User: The target is ribosome-binding factor A from Rhodovulum, possibly one domain of it, and the binder is a nanobody.
Target sequence: MENIAKAIEEVVRDRFADVRIVRVDVEEGQDHDGDQVFFVRVVFDSEIKDLDAAKLSGITRHLRSRLFDLGDERFPYTRFISQADFEGEAA
Starting nanobody: QVQLVESGGGLVQAGGSLRLSCAASGYTDGILSMGWFRQAPGKEREGVAAMILNLGKTLYADSVKGRFTISRDKGKNTVYLQMDSLKPEDTATYYCAAMFDVDPFSDPKHWGQGTQVTVSS

A model of the two together, with the target as the first chain:
């Protein structure tokens, strides 16, 4: 699990090198269909305009490729949330 | 279970406009992206426009940039597709989709029944 979470974080930080990524949280779980998956939460400390939609569009393919190299086929459901919104949710 | 209800399709002359709408209901917690796909007879379903809801980011297929605009109702899981300057090649069944992933064109699991758009020359 720690190796998987670290690998996911590396993919995210590499693809979004121009974005201040505060943290990448990875949790195991089941989706609403009962499939075993990862829930990935990326917290960033930048303006939303700095996120490139084209890079967001391809992130899942990159994550799945990296996970496959580690022998893991679980789908990485990923969300991006600004640090301000993350702090508001936690409150 | 997510329910997706599309409306707004129809027959229109080339150069005309249509506005599609899609409302998500049921298990909508965790929907991160919503969008529109289309499928013409004999072709594969293709992504048209999508929105990453919490970020307000939009993505368009190159073939529709500048002509189609995706938007949403604030605080709701309802999205709209404004289609302007329609061309005969836009003729297709248009499907609303909901994604639980930030990648708006990652293999969506939830589709509406589709609404037909026919553009005559």
């Amino acid at each position: 699990m720690e190796n998987i979470a670290k690998a996911i974080e590396e993919v995210v930080r590499d693809r979004f090198a121009d974005v201040r990524i505060v943290r990448v949280d990875v949790e195991e779980g089941q989706d609403h269909d009962g499939d075993q998956v990862f829930f990935v939460r990326v917290v960033f400390d930048s303006e939303i305009k700095d996120l490139d939609a084209a890079k967001l569009s391809g992130i899942t393919r990159h994550l799945r490729s990296r996970l496959f190299d580690l022998g893991d086929e679980r789908f990485p459901y990923t969300r991006f949330i600004s640090q301000a919104d993350f702090e508001g949710e936690a409150a | 279970q997510v329910q997706l209800v599309e409306s707004g399709g129809g027959l229109v002359q080339a150069g005309g406009s249509l506005r599609l709408s899609c409302a998500a209901s049921g298990y909508t917690d965790g929907i991160l992206s919503m969008g529109w796909f289309r499928q013409a007879p004999g072709k594969e379903r293709e992504g048209v426009a999508a929105m990453i809801l919490n970020l307000g980011k939009t993505l368009y297929a190159d073939s529709v940039k500048g002509r189609f605009t995706i938007s949403r109702d604030k605080g709701k899981n309802t999205v709209y597709l404004q289609m302007d300057s329609l061309k005969p090649e836009d003729t297709a069944t248009y499907y609303c989709a909901a994604m639980f992933d930030v990648d708006p064109f990652s293999d969506p699991k939830h589709w509406g029944q589709g609404t037909q758009v026919t553009v005559s020359s």
Structures and binding effects here are all computed, not measured, and may be mistaken. Starting from this nanobody, what does the double mutant Y27F plus H110S do?

Advisor: It is predicted to be damaging, so the starting design stays the running best. Tyr27 in CDR1 packs against the target's His32, a loop residue, and His110 in CDR3 both packs against His32 and hydrogen-bonds to it. In the mutant, neither new side chain settles into a reliable modelled position. Phenylalanine lacks tyrosine's hydroxyl, and serine is much smaller than histidine, so a weaker grip on His32 is a plausible cause. The two mutations come together, so the cost can't be assigned to either.

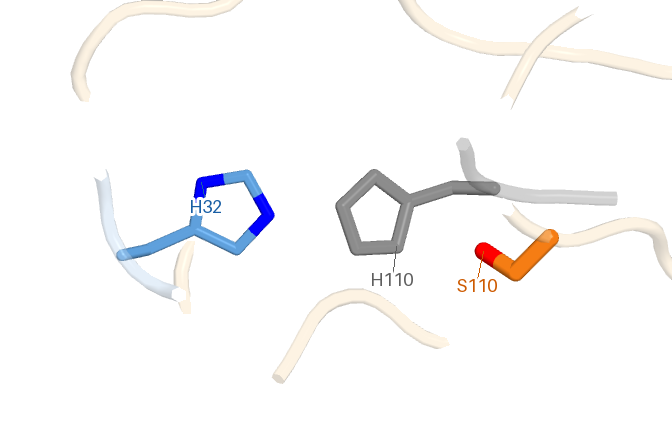
H110S beside the target's His32, with the old side chain in gray, the new one in orange and the target residue in blue. These views use one predicted model apiece and draw its polar contacts as dashes; the text goes by what most predictions agree on, which may be fewer bonds.

User: What about L59A, in CDR2?

Advisor: This mutation is predicted to destabilize the complex strongly, and it is not kept. Leu59 packs on the target's Ala53, a helix residue. Alanine at 59 has no dependable placement in the model. It offers far less greasy surface than leucine, which probably leaves the contact with Ala53 underfilled.

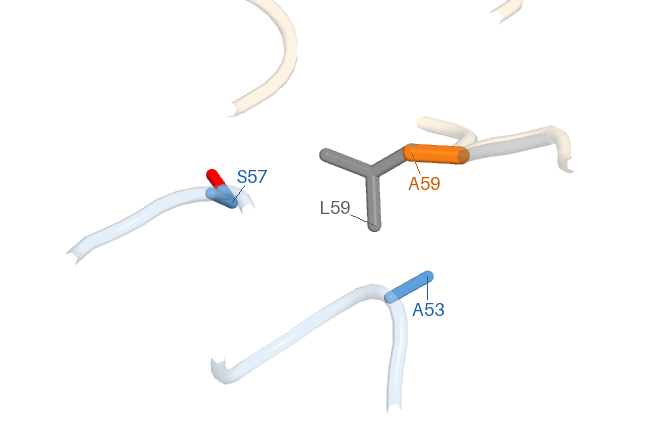
L59A near the target's Ala53 and Ser57.

User: And N54P together with L55Y, also in CDR2?

Advisor: The pair is predicted to be damaging, and the starting design still leads. Asn54 uses its side chain to hydrogen-bond to the backbone of the target's Phe80. Leu55 nestles against three hydrophobic target residues, Phe44, Ile48 and Leu51. The model gives no trustworthy position for either replacement. Proline's side chain can't form the hydrogen bond that asparagine makes, which may account for part of the loss. How much belongs to L55Y is unknown, because the two are not separated.

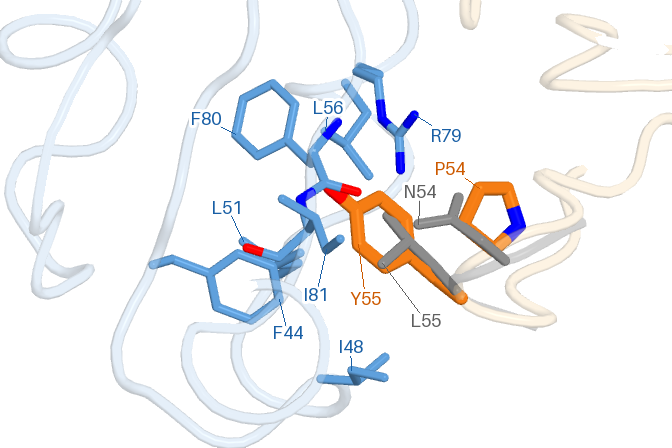
N54P and L55Y near the target's Phe44, Ile48, Leu51, Leu56, Arg79, Phe80 and Ile81.

User: Take I52P, again in CDR2. How does it fare?

Advisor: I52P is predicted to be damaging, so it is dropped. In the running best, Ile52 packs on the target's Leu56, a hydrophobic contact with a helix. The model can't place Pro52 with any certainty. Proline is smaller than isoleucine, so it likely covers Leu56 less well.

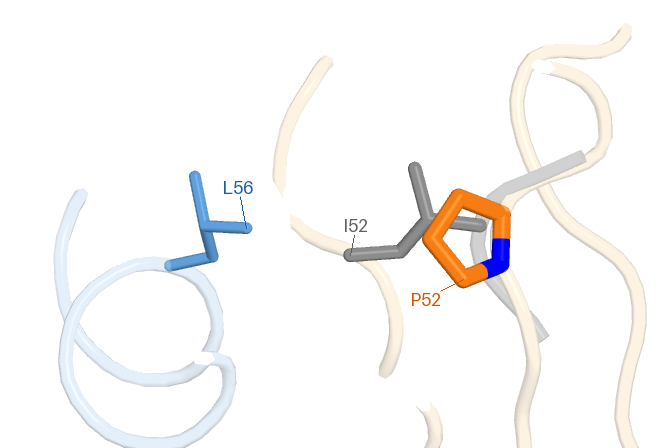
I52P facing the target's Leu56.

User: What if the same position takes asparagine instead, I52N?

Advisor: The prediction is strongly damaging, a larger loss than with proline. The contact at stake is the same, isoleucine against the target's Leu56, and Asn52 finds no reliable pose there. A polar amide is a poor match for a leucine, which fits the result. The starting design remains the running best.

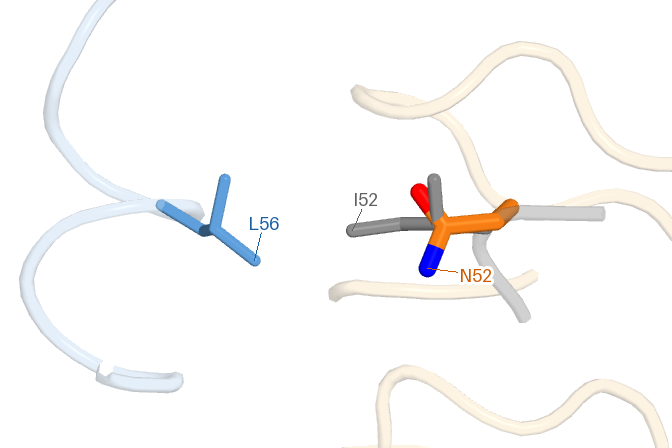
I52N facing the target's Leu56.

User: Back to CDR1: what does Y27N do by itself?

Advisor: It is predicted to be tolerated, with binding about the same. Tyr27 packs on the target's His32, while Asn27 only grazes it. Losing most of that contact costs little in the prediction, so Tyr27 seems to contribute modestly. That makes H110S, or the combination, a likelier source of the earlier double mutant's loss, though H110S is not tested alone. With no gain to show, Y27N is not carried forward.

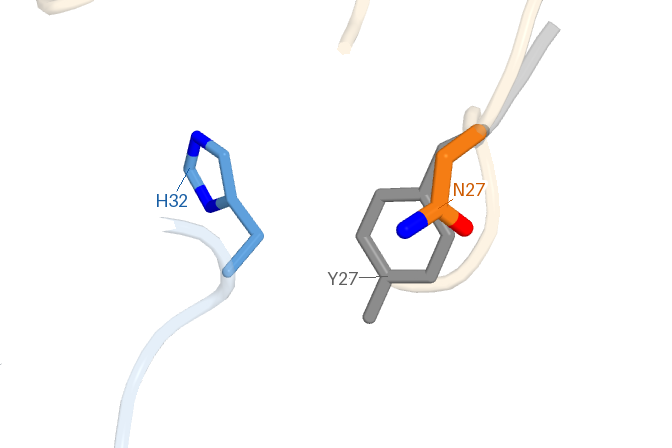
Y27N near the target's His32.

User: Now D101N, in CDR3?

Advisor: D101N is predicted to be advantageous, and it becomes part of the running best. Asp101 hydrogen-bonds to the target's Thr60 and to the backbone of Thr78, and packs on Phe75 and Tyr77. Asn101 keeps both hydrogen bonds and the Tyr77 contact, but gives up Phe75. Nearby, the binder's Val102 gains packing on Leu56, and its Asp107 gains a hydrogen bond to Tyr77. A neutral amide of nearly the same size may simply suit this spot better than a negative charge.

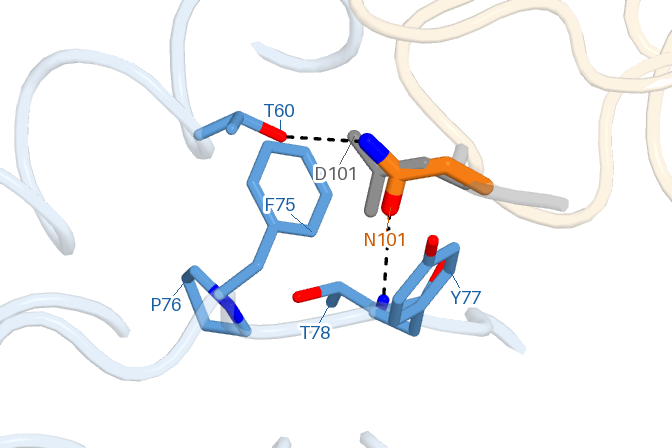
D101N among the target's Thr60, Phe75, Pro76, Tyr77 and Thr78.

User: With Asn101 in place, what happens to the mutant carrying I52Y and S106H?

Advisor: It is predicted to destabilize the complex strongly, and the running best is unchanged. Ile52 packs on the target's Leu56, whereas Ser106 in CDR3 makes only faint contact with Thr60 and Phe75. Neither Tyr52 nor His106 has a confident placement. Both newcomers are bulkier than what they replace, so crowding is a reasonable guess, but the result doesn't show which one does the harm.

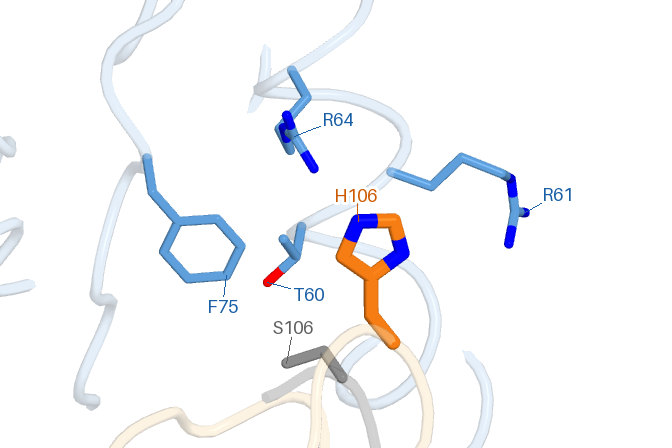
S106H near the target's Thr60, Arg61, Arg64 and Phe75.

User: How about V102L, a small change in CDR3?

Advisor: Small as it is, this mutation is predicted to be strongly damaging, and it is rejected. Val102 packs on the target's Leu56, Thr78 and Phe80, and its backbone pairs with the backbone of Thr78 through a hydrogen bond. The model finds no dependable pose for Leu102. Leucine is slightly larger than valine, which suggests there is little room to spare here.

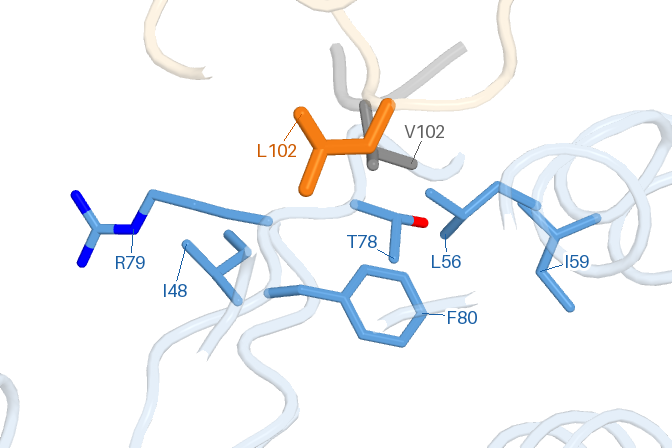
V102L among the target's Ile48, Leu56, Ile59, Thr78, Arg79 and Phe80.

User: And F105M, further along CDR3?

Advisor: F105M is predicted to stabilize the complex, so it joins D101N in the running best. Phe105 has no lasting contact with the target, and Met105 merely touches Ser57. The larger shifts are in its neighbours. The binder's Asp103 gains packing on Ile59 and hydrogen bonds to Thr60, both side chain and backbone. Against that, Val102 loses Leu56, and Asp107 loses Phe75 and Tyr77. With gains and losses mixed, the contacts don't clearly explain the improvement.

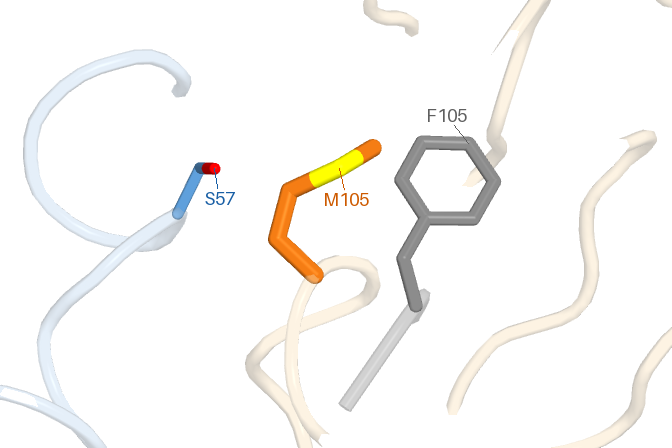
F105M near the target's Ser57.

User: What does the double mutant D107E plus P108R do, built on those two mutations?

Advisor: It is predicted to be highly advantageous, and both mutations are carried forward. Before the change, neither Asp107 nor Pro108 in CDR3 has a steady contact with the target. Afterwards, Glu107 forms a salt bridge with Arg64 and packs on Phe75. Arg108 forms salt bridges with Asp31 and Asp35 and packs on Phe75 and Tyr77. The binder's Lys109 gives up its salt bridge with Asp31. Matching opposite charges on the target is the likely reason for the gain, but the pair alone can't show how much each mutation adds.

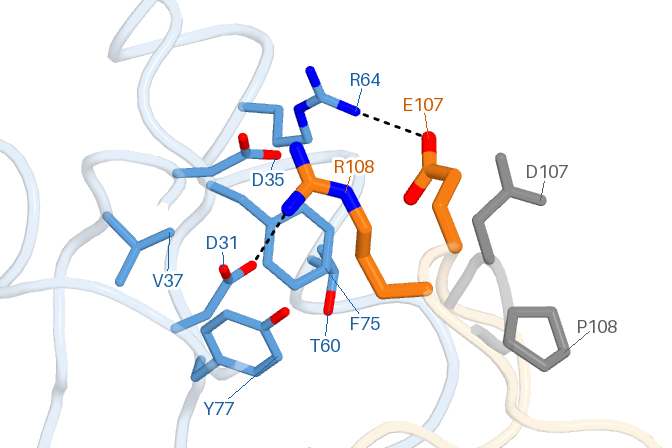
D107E and P108R among the target's Asp31, Asp35, Val37, Thr60, Arg64, Phe75 and Tyr77.

User: Position 101 again: what about N101E?

Advisor: The prediction is strongly damaging, and Asn101 stays. Asn101 hydrogen-bonds to the target's Thr60 and to the backbone of Thr78. Glu101 keeps the Thr60 bond and packs on Thr60, Phe75, Tyr77 and Thr78, but loses the bond to the Thr78 backbone. Ser106 also loses its packing on Thr60. Glutamate is both longer than asparagine and negatively charged, and either trait could be at fault. More packing clearly doesn't guarantee a better prediction.

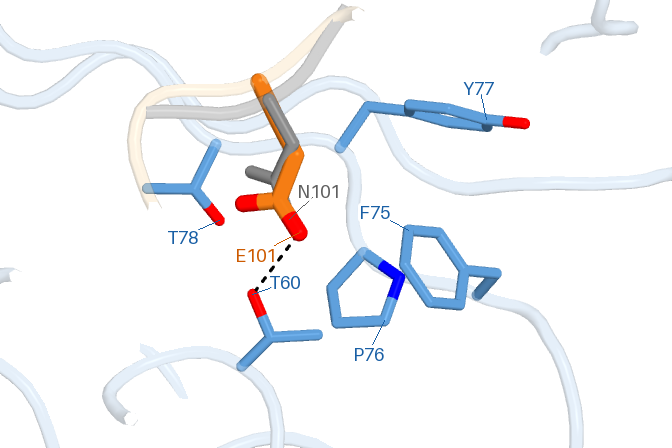
N101E among the target's Thr60, Phe75, Pro76, Tyr77 and Thr78.

User: And R108Y, which leaves Glu107 in place?

Advisor: R108Y is predicted to be damaging, so arginine is retained. Arg108 bridges to the target's Asp31 and Asp35 and packs on Phe75 and Tyr77, while Tyr108 keeps only Phe75. An aromatic ring can't replace a positive charge next to two aspartates, which probably explains the loss. Since only position 108 changes, this also shows that arginine is preferred to tyrosine there.

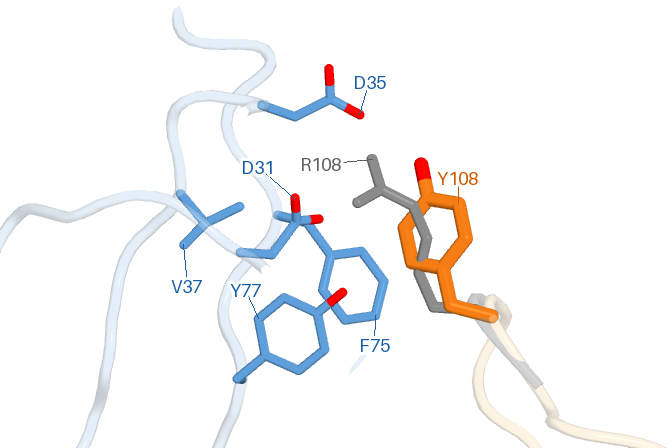
R108Y among the target's Asp31, Asp35, Val37, Phe75 and Tyr77.

User: What does S106L do on its own?

Advisor: It is predicted to destabilize the complex strongly, and the running best stands. Ser106 packs on the target's Thr60, and Leu106 can't be placed with confidence. Leucine is larger and greasier than serine, so it may not fit beside this polar threonine.

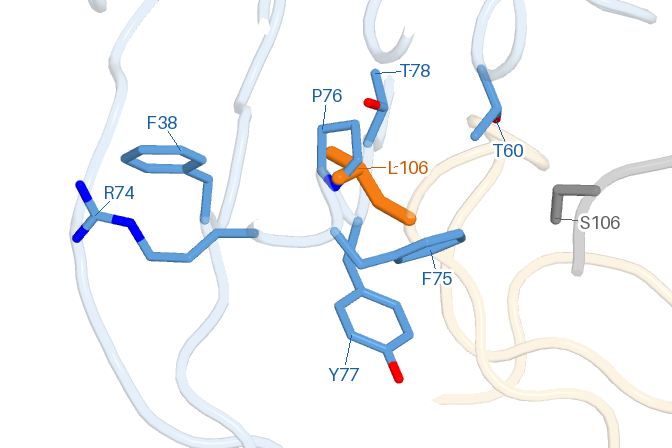
S106L among the target's Phe38, Thr60, Arg74, Phe75, Pro76, Tyr77 and Thr78.

User: And Y27L, in CDR1?

Advisor: Y27L is predicted to be tolerated, with essentially no change. In the current running best, Tyr27 no longer has a steady contact with the target, and Leu27 doesn't gain one. With little contact to lose, a neutral result makes sense. The mutation is not adopted.

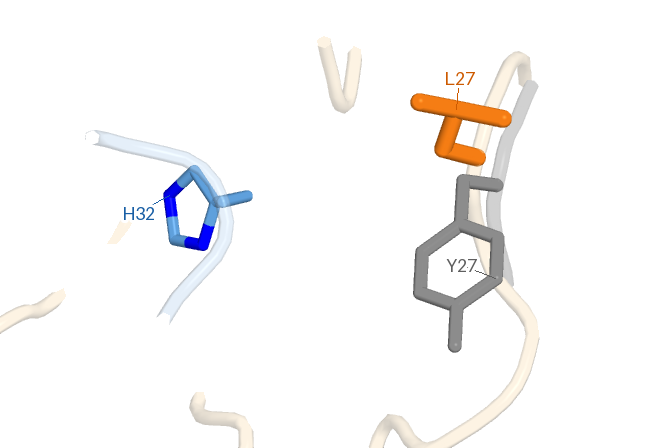
Y27L near the target's His32.

User: L32E puts a negative charge in CDR1. What is its effect?

Advisor: The effect is predicted to be neutral, so Leu32 is kept. Leu32 packs on the target's Arg79, and so does Glu32. A glutamate near an arginine might be expected to help, but the model shows packing and no salt bridge, in line with the lack of gain.

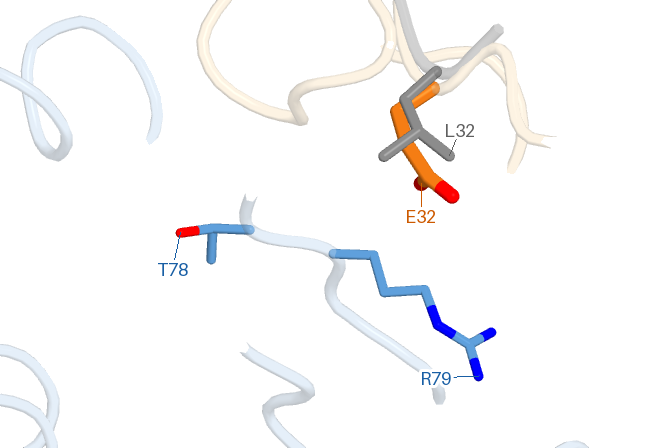
L32E near the target's Thr78 and Arg79.

User: What about L32M combined with R108G?

Advisor: This mutant is predicted to be strongly damaging, and neither mutation is kept. Met32 packs on the target's Arg79 just as Leu32 does. Gly108, by contrast, loses everything Arg108 provides: the salt bridges with Asp31 and Asp35 and the packing on Phe75 and Tyr77. Glycine has no side chain to replace them, so R108G is the likelier culprit, though the two mutations are not tested apart.

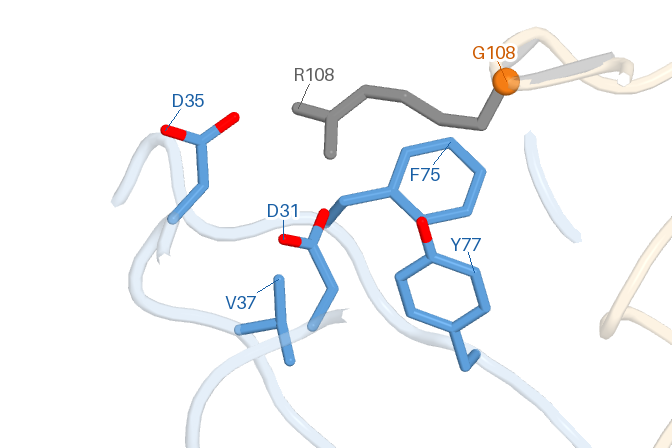
R108G among the target's Asp31, Asp35, Val37, Phe75 and Tyr77.

User: And L59Y, in CDR2?

Advisor: L59Y is predicted to be strongly damaging, so Leu59 remains. Leu59 packs on the target's Ala53. Tyr59 keeps that packing, adds Ser57 and hydrogen-bonds to the backbone of Ala53. On contacts alone it looks like an improvement, so they don't explain the loss. Tyrosine's extra bulk may carry a cost that the contacts don't reveal.

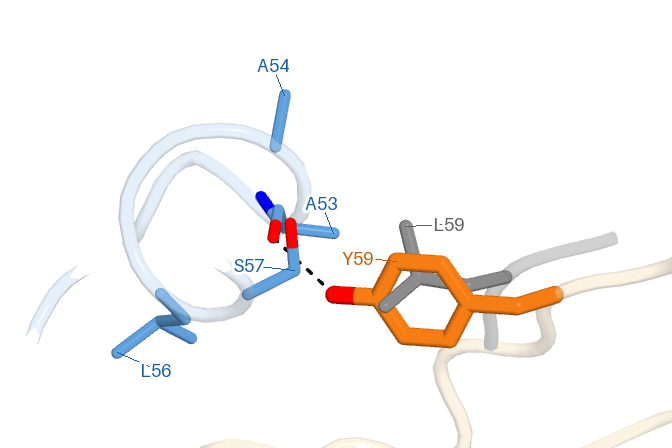
L59Y near the target's Ala53, Ala54, Leu56 and Ser57.

User: Which design comes out best overall?

Advisor: The best is the one carrying D101N, F105M, D107E and P108R, predicted to be a large improvement on the starting nanobody.
Final nanobody: QVQLVESGGGLVQAGGSLRLSCAASGYTDGILSMGWFRQAPGKEREGVAAMILNLGKTLYADSVKGRFTISRDKGKNTVYLQMDSLKPEDTATYYCAAMFNVDPMSERKHWGQGTQVTVSS

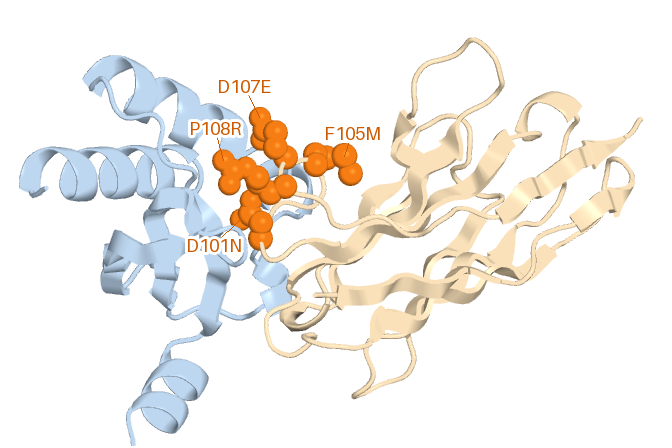
The whole final complex, with the target in pale blue, the nanobody in pale orange and the side chains that differ from the start as orange spheres.

User: So what does this target want from a binder?

Advisor: The predictions favor a greasy CDR2 joined to a polar and charged CDR3. In CDR2, keep Ile52 against the target's Leu56, since proline and asparagine both lose there. Keep Leu59 against Ala53, because both a smaller and a larger side chain are strongly damaging. Asn54 and Leu55 also look worth keeping, although they are only changed together.

In CDR3, position 101 favors a neutral asparagine that reaches Thr60 and the Thr78 backbone; aspartate is weaker and glutamate much worse. Position 102 wants valine, not the larger leucine. Position 106 wants a small serine: leucine fails alone, and histidine fails alongside I52Y. Position 105 favors methionine over phenylalanine, for reasons the contacts leave unclear.

Charge matters most clearly at position 108, where arginine faces Asp31 and Asp35 and tyrosine is a poorer substitute. Glu107, opposite Arg64, looks like a good partner, but its own share is untested. CDR1 is more forgiving: position 27 accepts asparagine or leucine, and position 32 accepts glutamate, all without gain. His110 is best left alone until it is tested by itself.

Above all, avoid extra bulk at positions 59, 102 and 106, avoid a negative charge at 101, and don't judge a mutation by its number of contacts alone.